# Fitting a minibinder to a NifU N-terminal domain

The surface this binder covers has two sides: a largely hydrophobic patch of helices and loops, and a set of strands offering polar side chains and exposed backbone. It belongs to the NIF system FeS cluster assembly NifU N-terminal domain-containing protein.

Target sequence: MKKNISSLYSKKVMEHFTHPHNMGTIKNPSGKGRVGNPVCGDLMELQIKVEKKAGKEYIKEAKFQTFGCGAAIATSSMLTDMIVGKDLAKLGEVSNKSIVKSLDGLPPVKRHCSVLAEEALIKAVADYRKKDKQK

Starting minibinder, 64 residues with three helices: SKREYIRSLFREIARLFKNRDEENIDEFIRLFQQFVDAVRELDEPEDKDFKADMKEMIIELMFQ

In silico complex, binder last:
Amino acid sequence: MKKNISSLYSKKVMEHFTHPHNMGTIKNPSGKGRVGNPVCGDLMELQIKVEKKAGKEYIKEAKFQTFGCGAAIATSSMLTDMIVGKDLAKLGEVSNKSIVKSLDGLPPVKRHCSVLAEEALIKAVADYRKKDKQK
Amino acid sequence: SKREYIRSLFREIARLFKNRDEENIDEFIRLFQQFVDAVRELDEPEDKDFKADMKEMIIELMFQ
Repeated sequence: MKKNISSLYSKKVMEHFTHPHNMGTIKNPSGKGRVGNPVCGDLMELQIKVEKKAGKEYIKEAKFQTFGCGAAIATSSMLTDMIVGKDLAKLGEVSNKSIVKSLDGLPPVKRHCSVLAEEALIKAVADYRKKDKQK
Repeated sequence: SKREYIRSLFREIARLFKNRDEENIDEFIRLFQQFVDAVRELDEPEDKDFKADMKEMIIELMFQ
């Protein structure tokens, strides 16, 4: 008896896998966050472009690259949707749990993809903060 | 042919995915996007089964 893999994942996951949003790189990113272990193939890089408007900082553009499984692609795609246009001060609303909720769930064995996505975001913002201070 | 182009994209994607190397991530991303786009653009009724097969193959490859 052969399991139907697509029935193990939500429609949201499959939509983000078959039509990933924001896959690629940013030419002059404001910050980059790279996480994972390339040996096991769970590698993700998030690039962000931050712009300042009326004293606020917001995510103007977000792009990702991953050499991970289909769940990693879907998770990263959803992450970029959740953060584009968002005030940096409000990025705390984005967590591994909120990412999984936005995808309508992930199997337990794939939940680490959302943890990597959260870590990539934290690192990308930290990289931006570091570079911004050195100006 | 369109079908052979799509099959060749899948074969290369599978090769890169099974032998992951960080230096090939840009090529993997490009081929994956080309594959997804090409499969989505299949609109003819005669391609319905082929389209479904390609979707299943990429899902099986990338969703353990």

Binder helix 1 ends near target Cys69, helix 2 runs from target Arg34 past Gln65 and Met23 to His19, and helix 3 lies against target Phe17. All structures and binding changes here are computational predictions, not experimental observations.

Each mutant adds substitutions to the reference, meaning the best binder so far, and is compared with it.

## Around target Gln65, Met23 and Cys69

Problem: Is Phe17→Arg + Ile29→Thr expected to increase affinity for the target?

Solution: Yes, a large increase is expected, and this mutant becomes the reference. Binder Phe17 rests against target Cys69, whereas arginine hydrogen-bonds to the backbone of target Phe67 and Gly68. Thr29 keeps isoleucine's contacts with target Met23 and Gln65 and adds a hydrogen bond to the latter. Supplying polar partners plausibly helps, though neither substitution can be credited alone.

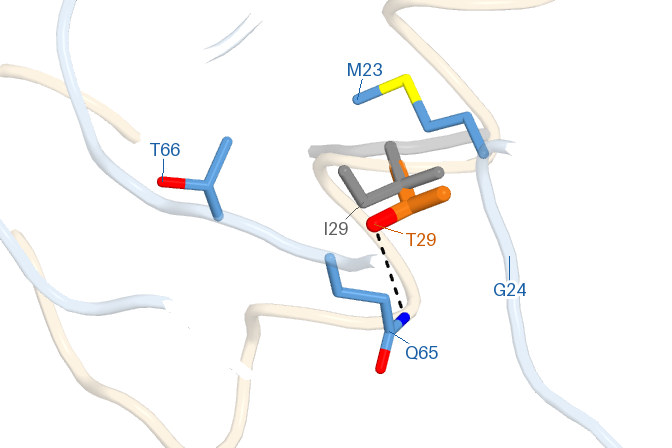
Ile29→Thr beside target Met23, Gly24, Gln65 and Thr66, with the old side chain gray, the new one orange and target residues blue. These views use one predicted model apiece and draw its polar contacts as dashes; the discussion ignores those that don't recur across predictions.

Problem: Suppose Asp26→Asn + Ile58→Ala are introduced. What happens to binding?

Solution: Probably little change at all, so the reference stands. Asn26 hydrogen-bonds to target Gln65 as aspartate does, and Ala58 still reaches target Phe17. Binder Thr29 trades its bond with target Gln65 for one to the neighboring backbone, perhaps an even exchange.

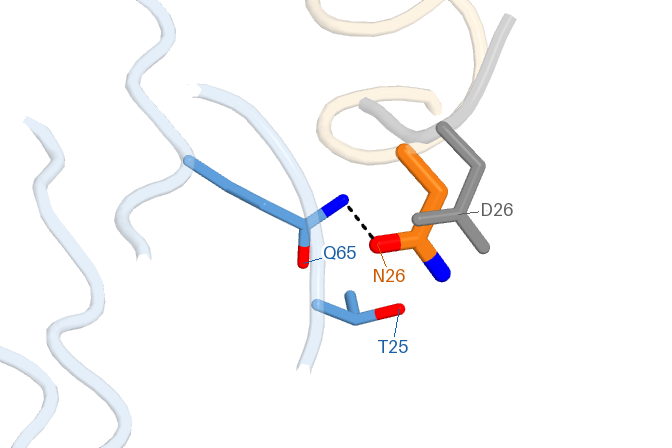
Asp26→Asn beside target Thr25 and Gln65.

Problem: Would dropping Gln33→Leu + Val36→Leu + Met62→Tyr from the panel mean missing a better binder?

Solution: Yes, it is predicted to bind better and becomes the reference. Leu33 gives up a hydrogen bond to the backbone of target Met23 but stays against that residue. Leu36 settles onto target Pro20, which the shorter valine only grazes. Tyr62 retains methionine's contact with target Phe17 and backbone bond to Gly70, while spreading over target Cys69, Gly70 and Ile73. Binder Arg40 also gains hydrogen bonds to target His19 and the backbone of Thr18. Fuller coverage may explain the gain, but the three substitutions arrive together.

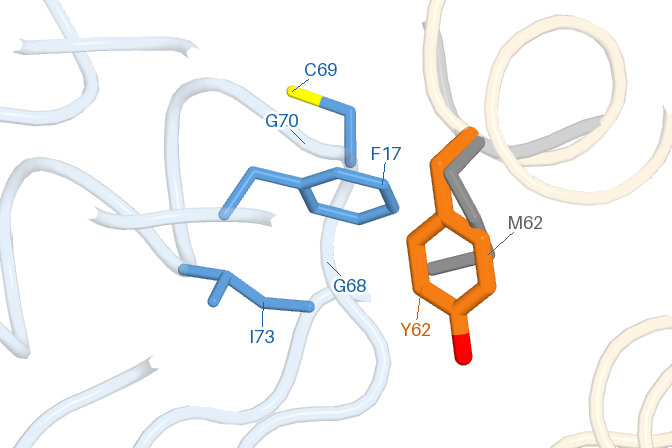
Met62→Tyr among target Phe17, Gly68, Cys69, Gly70 and Ile73.

## Helix 2 on the target's strands

Problem: Should Asn19→Glu + Ile25→Leu + Asp26→Thr be expected to raise affinity?

Solution: No; essentially no change is expected. Binder position 19 has no lasting contact either way. Leu25 loses isoleucine's contact with target Leu43 but still covers target Gln65, Thr66 and Phe67, and Thr26 preserves the hydrogen bond to Gln65.

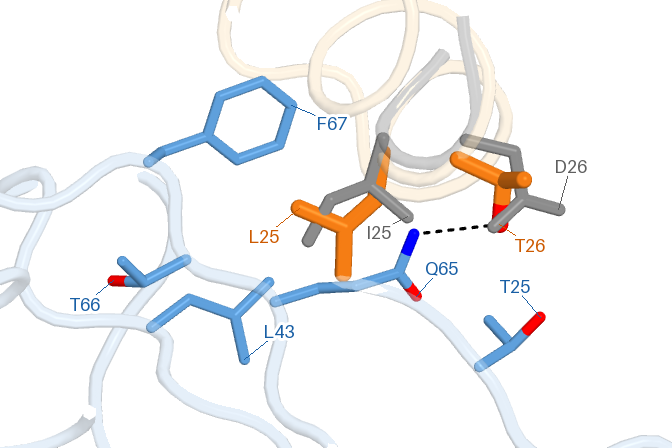
Ile25→Leu + Asp26→Thr near target Leu43, Gln65, Thr66 and Phe67.

Problem: What happens if only Ile25→Leu + Asp26→Thr are introduced?

Solution: Predicted binding hardly moves. Both residues make the same contacts as in the previous mutant, which suggests that the glutamate at binder position 19 neither helps nor hurts.

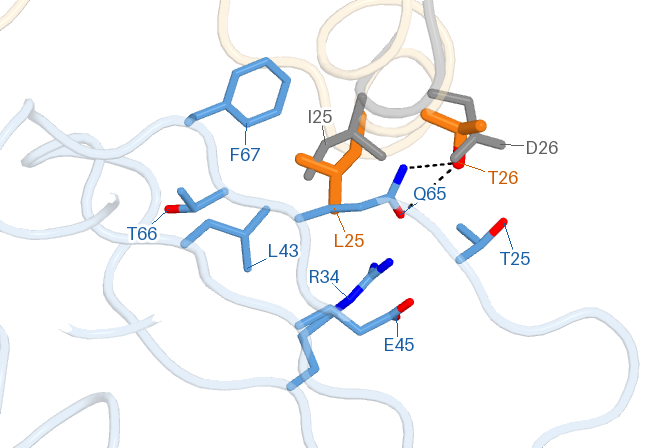
Ile25→Leu + Asp26→Thr with target Arg34, Leu43, Gln65 and Phe67.

## The target's cysteine loops and Phe67

Problem: If Ile25→Leu + Tyr62→Met is left out, is a better binder missed?

Solution: No, it is modelled to bind about the same. Leu25 keeps all of isoleucine's partners here. Met62 loses the ring's contacts with target Cys69 and Ile73 but holds on to target Phe17 and the backbone bond to Gly70. Tyrosine's extra reach therefore seems dispensable in this setting.

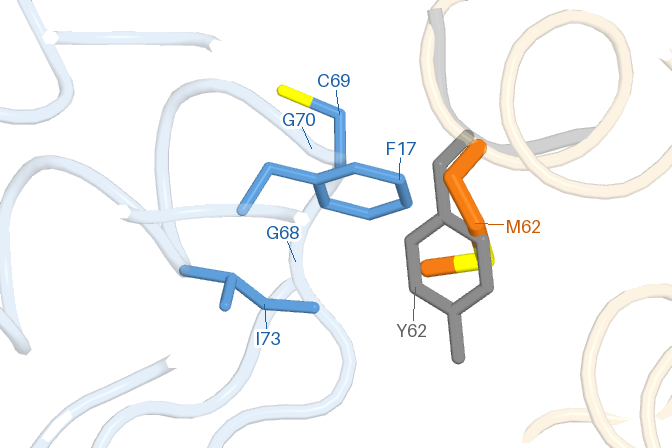
Tyr62→Met among target Phe17, Cys69, Gly70 and Ile73.

Problem: Is Arg20→Gln + Ile58→Phe expected to strengthen binding?

Solution: No; a decrease is expected. Binder Arg20 forms a salt bridge with target Asp42 and a hydrogen bond to the backbone of Cys40. Neutral glutamine bonds to the backbone of target Gly41 instead and cannot replace the charge pair. Phe58 meets target Phe17, as isoleucine does. The lost salt bridge is a likely cause, although the bulkier ring may contribute.

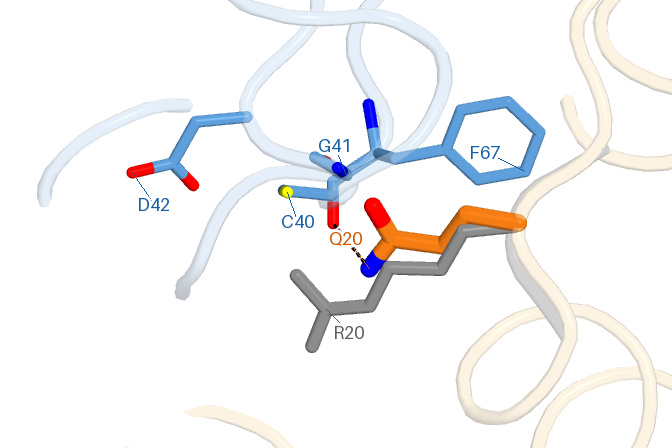
Arg20→Gln beside target Cys40, Gly41, Asp42 and Phe67.

Problem: Suppose the binder carries Phe28→Tyr + Leu33→Pro + Leu36→Ala. How does binding respond?

Solution: It is predicted to weaken. Tyr28 stays on target Phe67 and Pro33 on target Met23, but Ala36 only brushes target Thr18 and Pro20, losing leucine's firm seat. Proline also lacks the amide hydrogen that a helix relies on, so strain in helix 2 and thinner packing are both plausible causes.

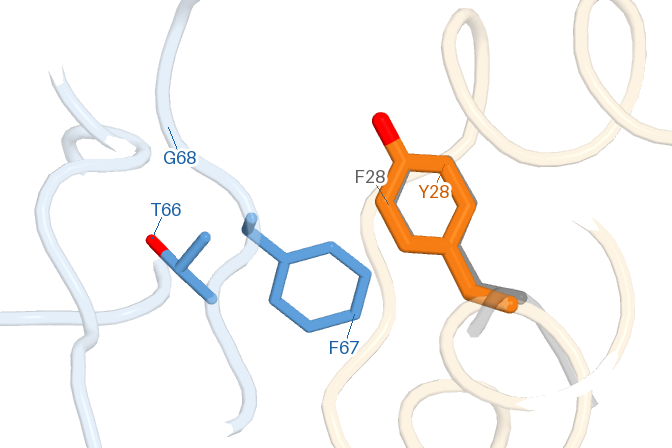
Phe28→Tyr beside target Thr66, Phe67 and Gly68.

## Along helix 2 and its flanks

Problem: Would skipping Ile25→Leu + Asp37→Glu mean overlooking a better binder?

Solution: No, computed binding is about the same. Leu25 lets go of target Leu43 while keeping its other partners, and neither acid at binder position 37 steadily engages the target.

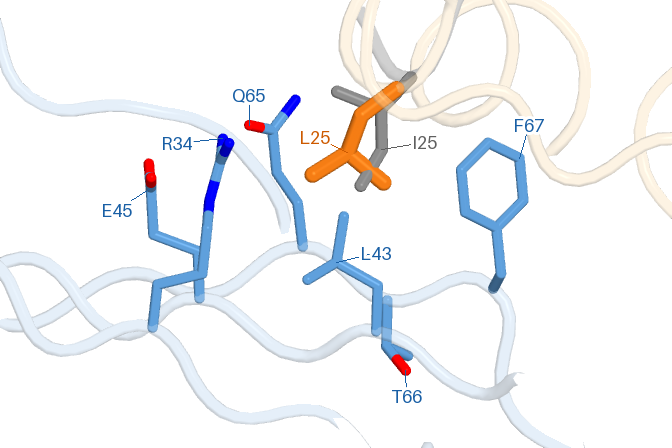
Ile25→Leu near target Leu43, Gln65, Thr66 and Phe67.

Problem: Is higher affinity expected from Leu36→Glu + Glu60→Leu?

Solution: No; lower affinity is expected. Glu36 loses leucine's hold on target Pro20 and only skims target Phe17 and Thr18. Binder position 60 scarcely reaches target Ile5 with either side chain. Replacing a hydrophobic contact with an unpaired charge at position 36 is the likelier explanation, though it is not tested alone.

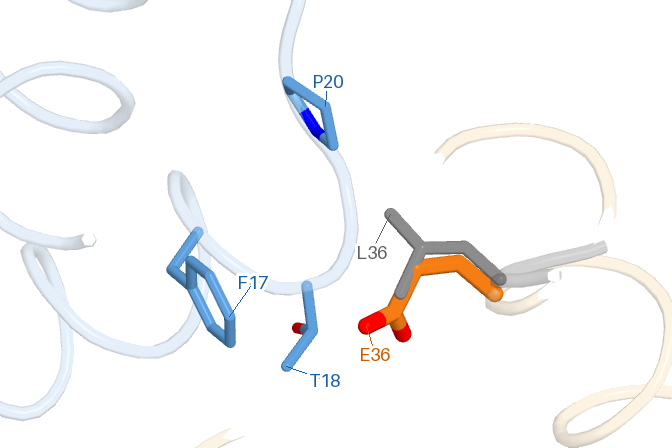
Leu36→Glu beside target Phe17, Thr18 and Pro20.

Problem: What would Asp26→Thr + Asp43→Lys do to binding?

Solution: Very little, by prediction. Threonine takes over aspartate's hydrogen bond to target Gln65, a role that needs no charge. The charge reversal at binder position 43 falls in a loop without persistent target contact.

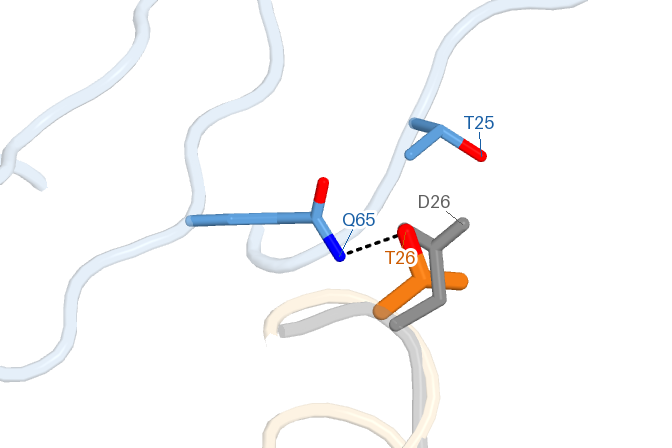
Asp26→Thr beside target Thr25 and Gln65.

Problem: Does the panel lose a better binder without Ile25→Leu + Glu46→Ala?

Solution: No, modelled binding is similar to the reference. Leu25 again covers target Gln65 through Phe67 without Leu43. Binder position 46, in helix 3, has no regular partner on the target before or after.

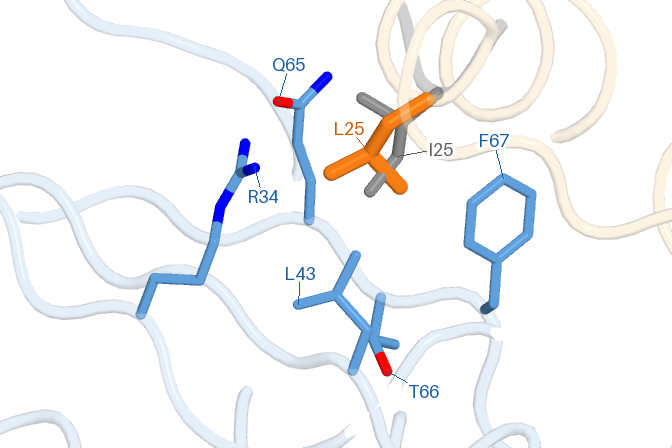
Ile25→Leu with target Arg34, Leu43, Gln65, Thr66 and Phe67.

Problem: Is Ile25→Leu + Asp53→Glu expected to improve affinity?

Solution: No; it is expected to stay about level. Leu25 behaves as in the previous mutant, and lengthening the acid at binder position 53 creates no stable contact.

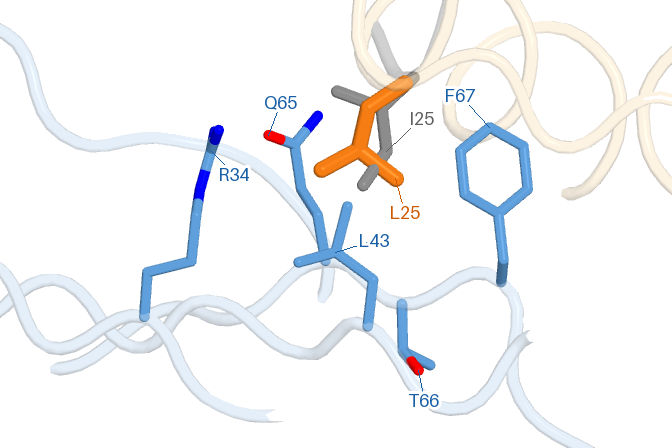
Ile25→Leu shown with target Leu43, Gln65, Thr66 and Phe67.

## The target's helices and the interface rim

Problem: Suppose Asp26→Tyr + Tyr62→Leu are introduced. What becomes of binding?

Solution: It is expected to weaken. Tyr26 leans on target Gln65 but hydrogen-bonds to target Arg34 instead. Leu62 keeps target Phe17 and the backbone bond to Gly70, losing Cys69 and Ile73. Methionine sheds those same contacts without evident cost, so that loss alone is a poor explanation. Leucine's branched shape or the large ring at position 26 may fit less well.

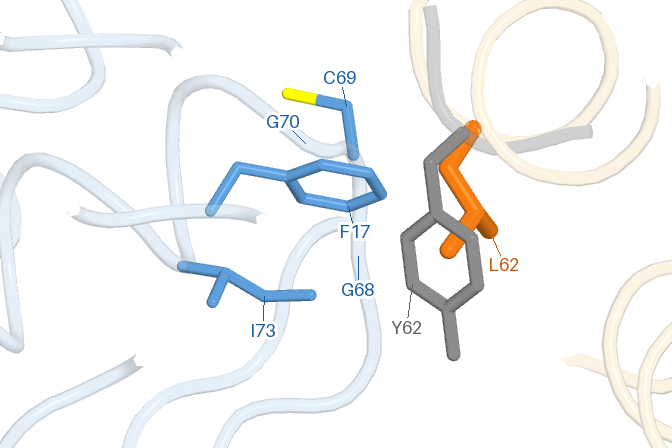
Tyr62→Leu among target Phe17, Cys69, Gly70 and Ile73.

Problem: Would setting aside Asp21→Glu + Glu60→Gln mean missing a better binder?

Solution: No, it is predicted to bind about equally. Either acid at binder position 21 only grazes target Phe67. Gln60 replaces a faint contact with target Ile5 by a hydrogen bond to the backbone of target Lys3, possibly too exposed to water to add much.

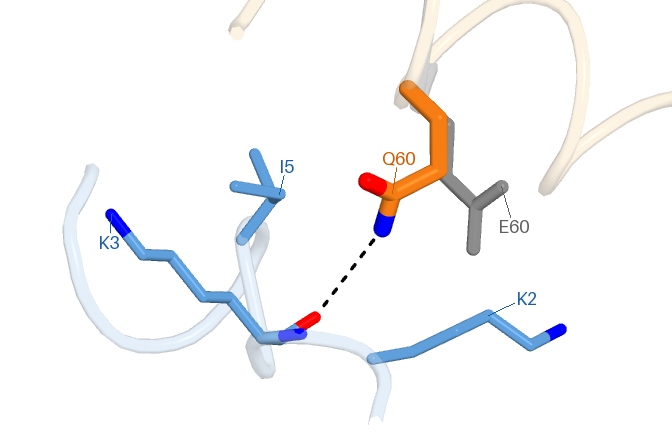
Glu60→Gln near target Lys2, Lys3 and Ile5.

Problem: Is an affinity gain expected from Asp21→Asn + Ile25→Leu + Asp26→Thr?

Solution: No; little change is expected. Asn21 remains at the fringe of target Phe67, Leu25 drops target Leu43, and Thr26 maintains the bond to target Gln65. Binder Arg20 picks up a contact with target Pro38, with no apparent net benefit.

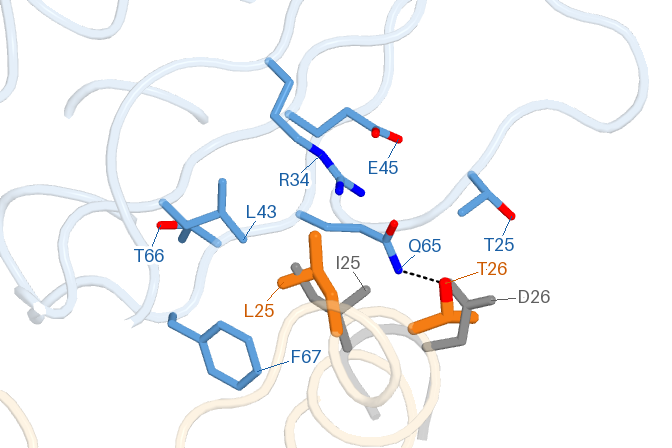
Ile25→Leu + Asp26→Thr beside target Leu43, Gln65, Thr66 and Phe67.

Problem: What happens to binding with Ile13→Val + Arg17→Tyr + Tyr62→Met?

Solution: The prediction is little change, and the reference stands. Binder position 13 makes no sustained contact. Tyr17 keeps arginine's hydrogen bond to the backbone of target Gly68 and also lies against target Phe67 and Gly68. Met62 again covers less than tyrosine, and binder Arg40 loses its bond to target His19. Hydrogen bonding may thus matter more than charge at binder position 17.

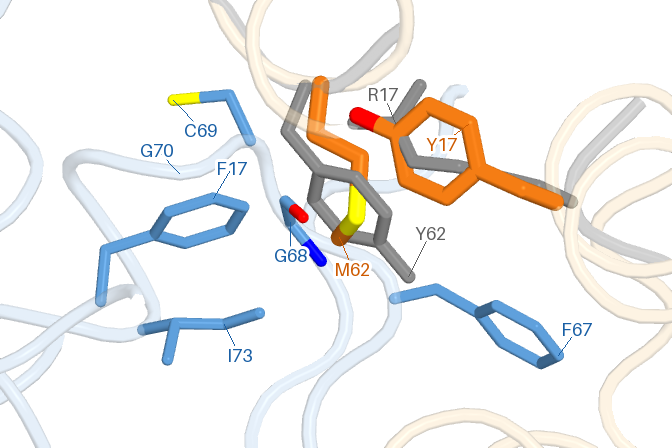
Arg17→Tyr + Tyr62→Met among target Phe17, Phe67, Gly68, Cys69, Gly70 and Ile73.

## The interface as a whole

The best design carries Phe17→Arg + Ile29→Thr + Gln33→Leu + Val36→Leu + Met62→Tyr. It is predicted to bind far better than the starting minibinder, and its interface is modelled with confidence.

Final sequence: SKREYIRSLFREIARLRKNRDEENIDEFTRLFLQFLDAVRELDEPEDKDFKADMKEMIIELYFQ

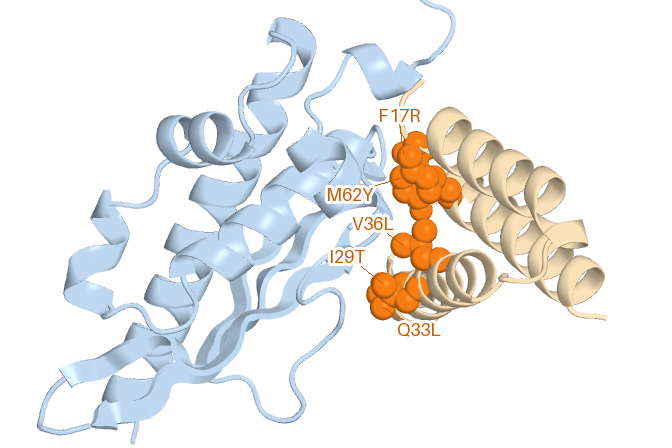
The final complex, with the target pale blue, the binder pale orange and side chains that differ from the start as orange spheres.

On the target's hydrophobic side, the predictions favor broad nonpolar coverage. Binder Phe32, Ile58, Ile59, Tyr62 and Phe63 surround target Phe17, while binder Leu33 and Leu36 cover target Met23 and Pro20. Position 62 appears to accept tyrosine or methionine, and position 58 tolerates alanine. Positions 32, 59 and 63 are never varied, so their importance is inferred from contacts alone, as is that of binder Glu22 and Arg40, which pair with target Arg34 and His19.

Along the strands and cysteine loops, the predictions favor polar partners: a donor such as arginine or tyrosine at binder position 17 for the target backbone, arginine at 20 for target Asp42, and threonine at 29 plus a small polar residue at 26 for target Gln65. Beside them, binder Phe28 and isoleucine or leucine at 25 cover target Phe67.

The mutants predicted to bind worse suggest what to avoid, although each carries several substitutions: losing the charge at binder position 20, alanine or glutamate at 36, proline within helix 2, and tyrosine at 26 combined with leucine at 62. The substitutions tried away from the contact surface bring no predicted gain.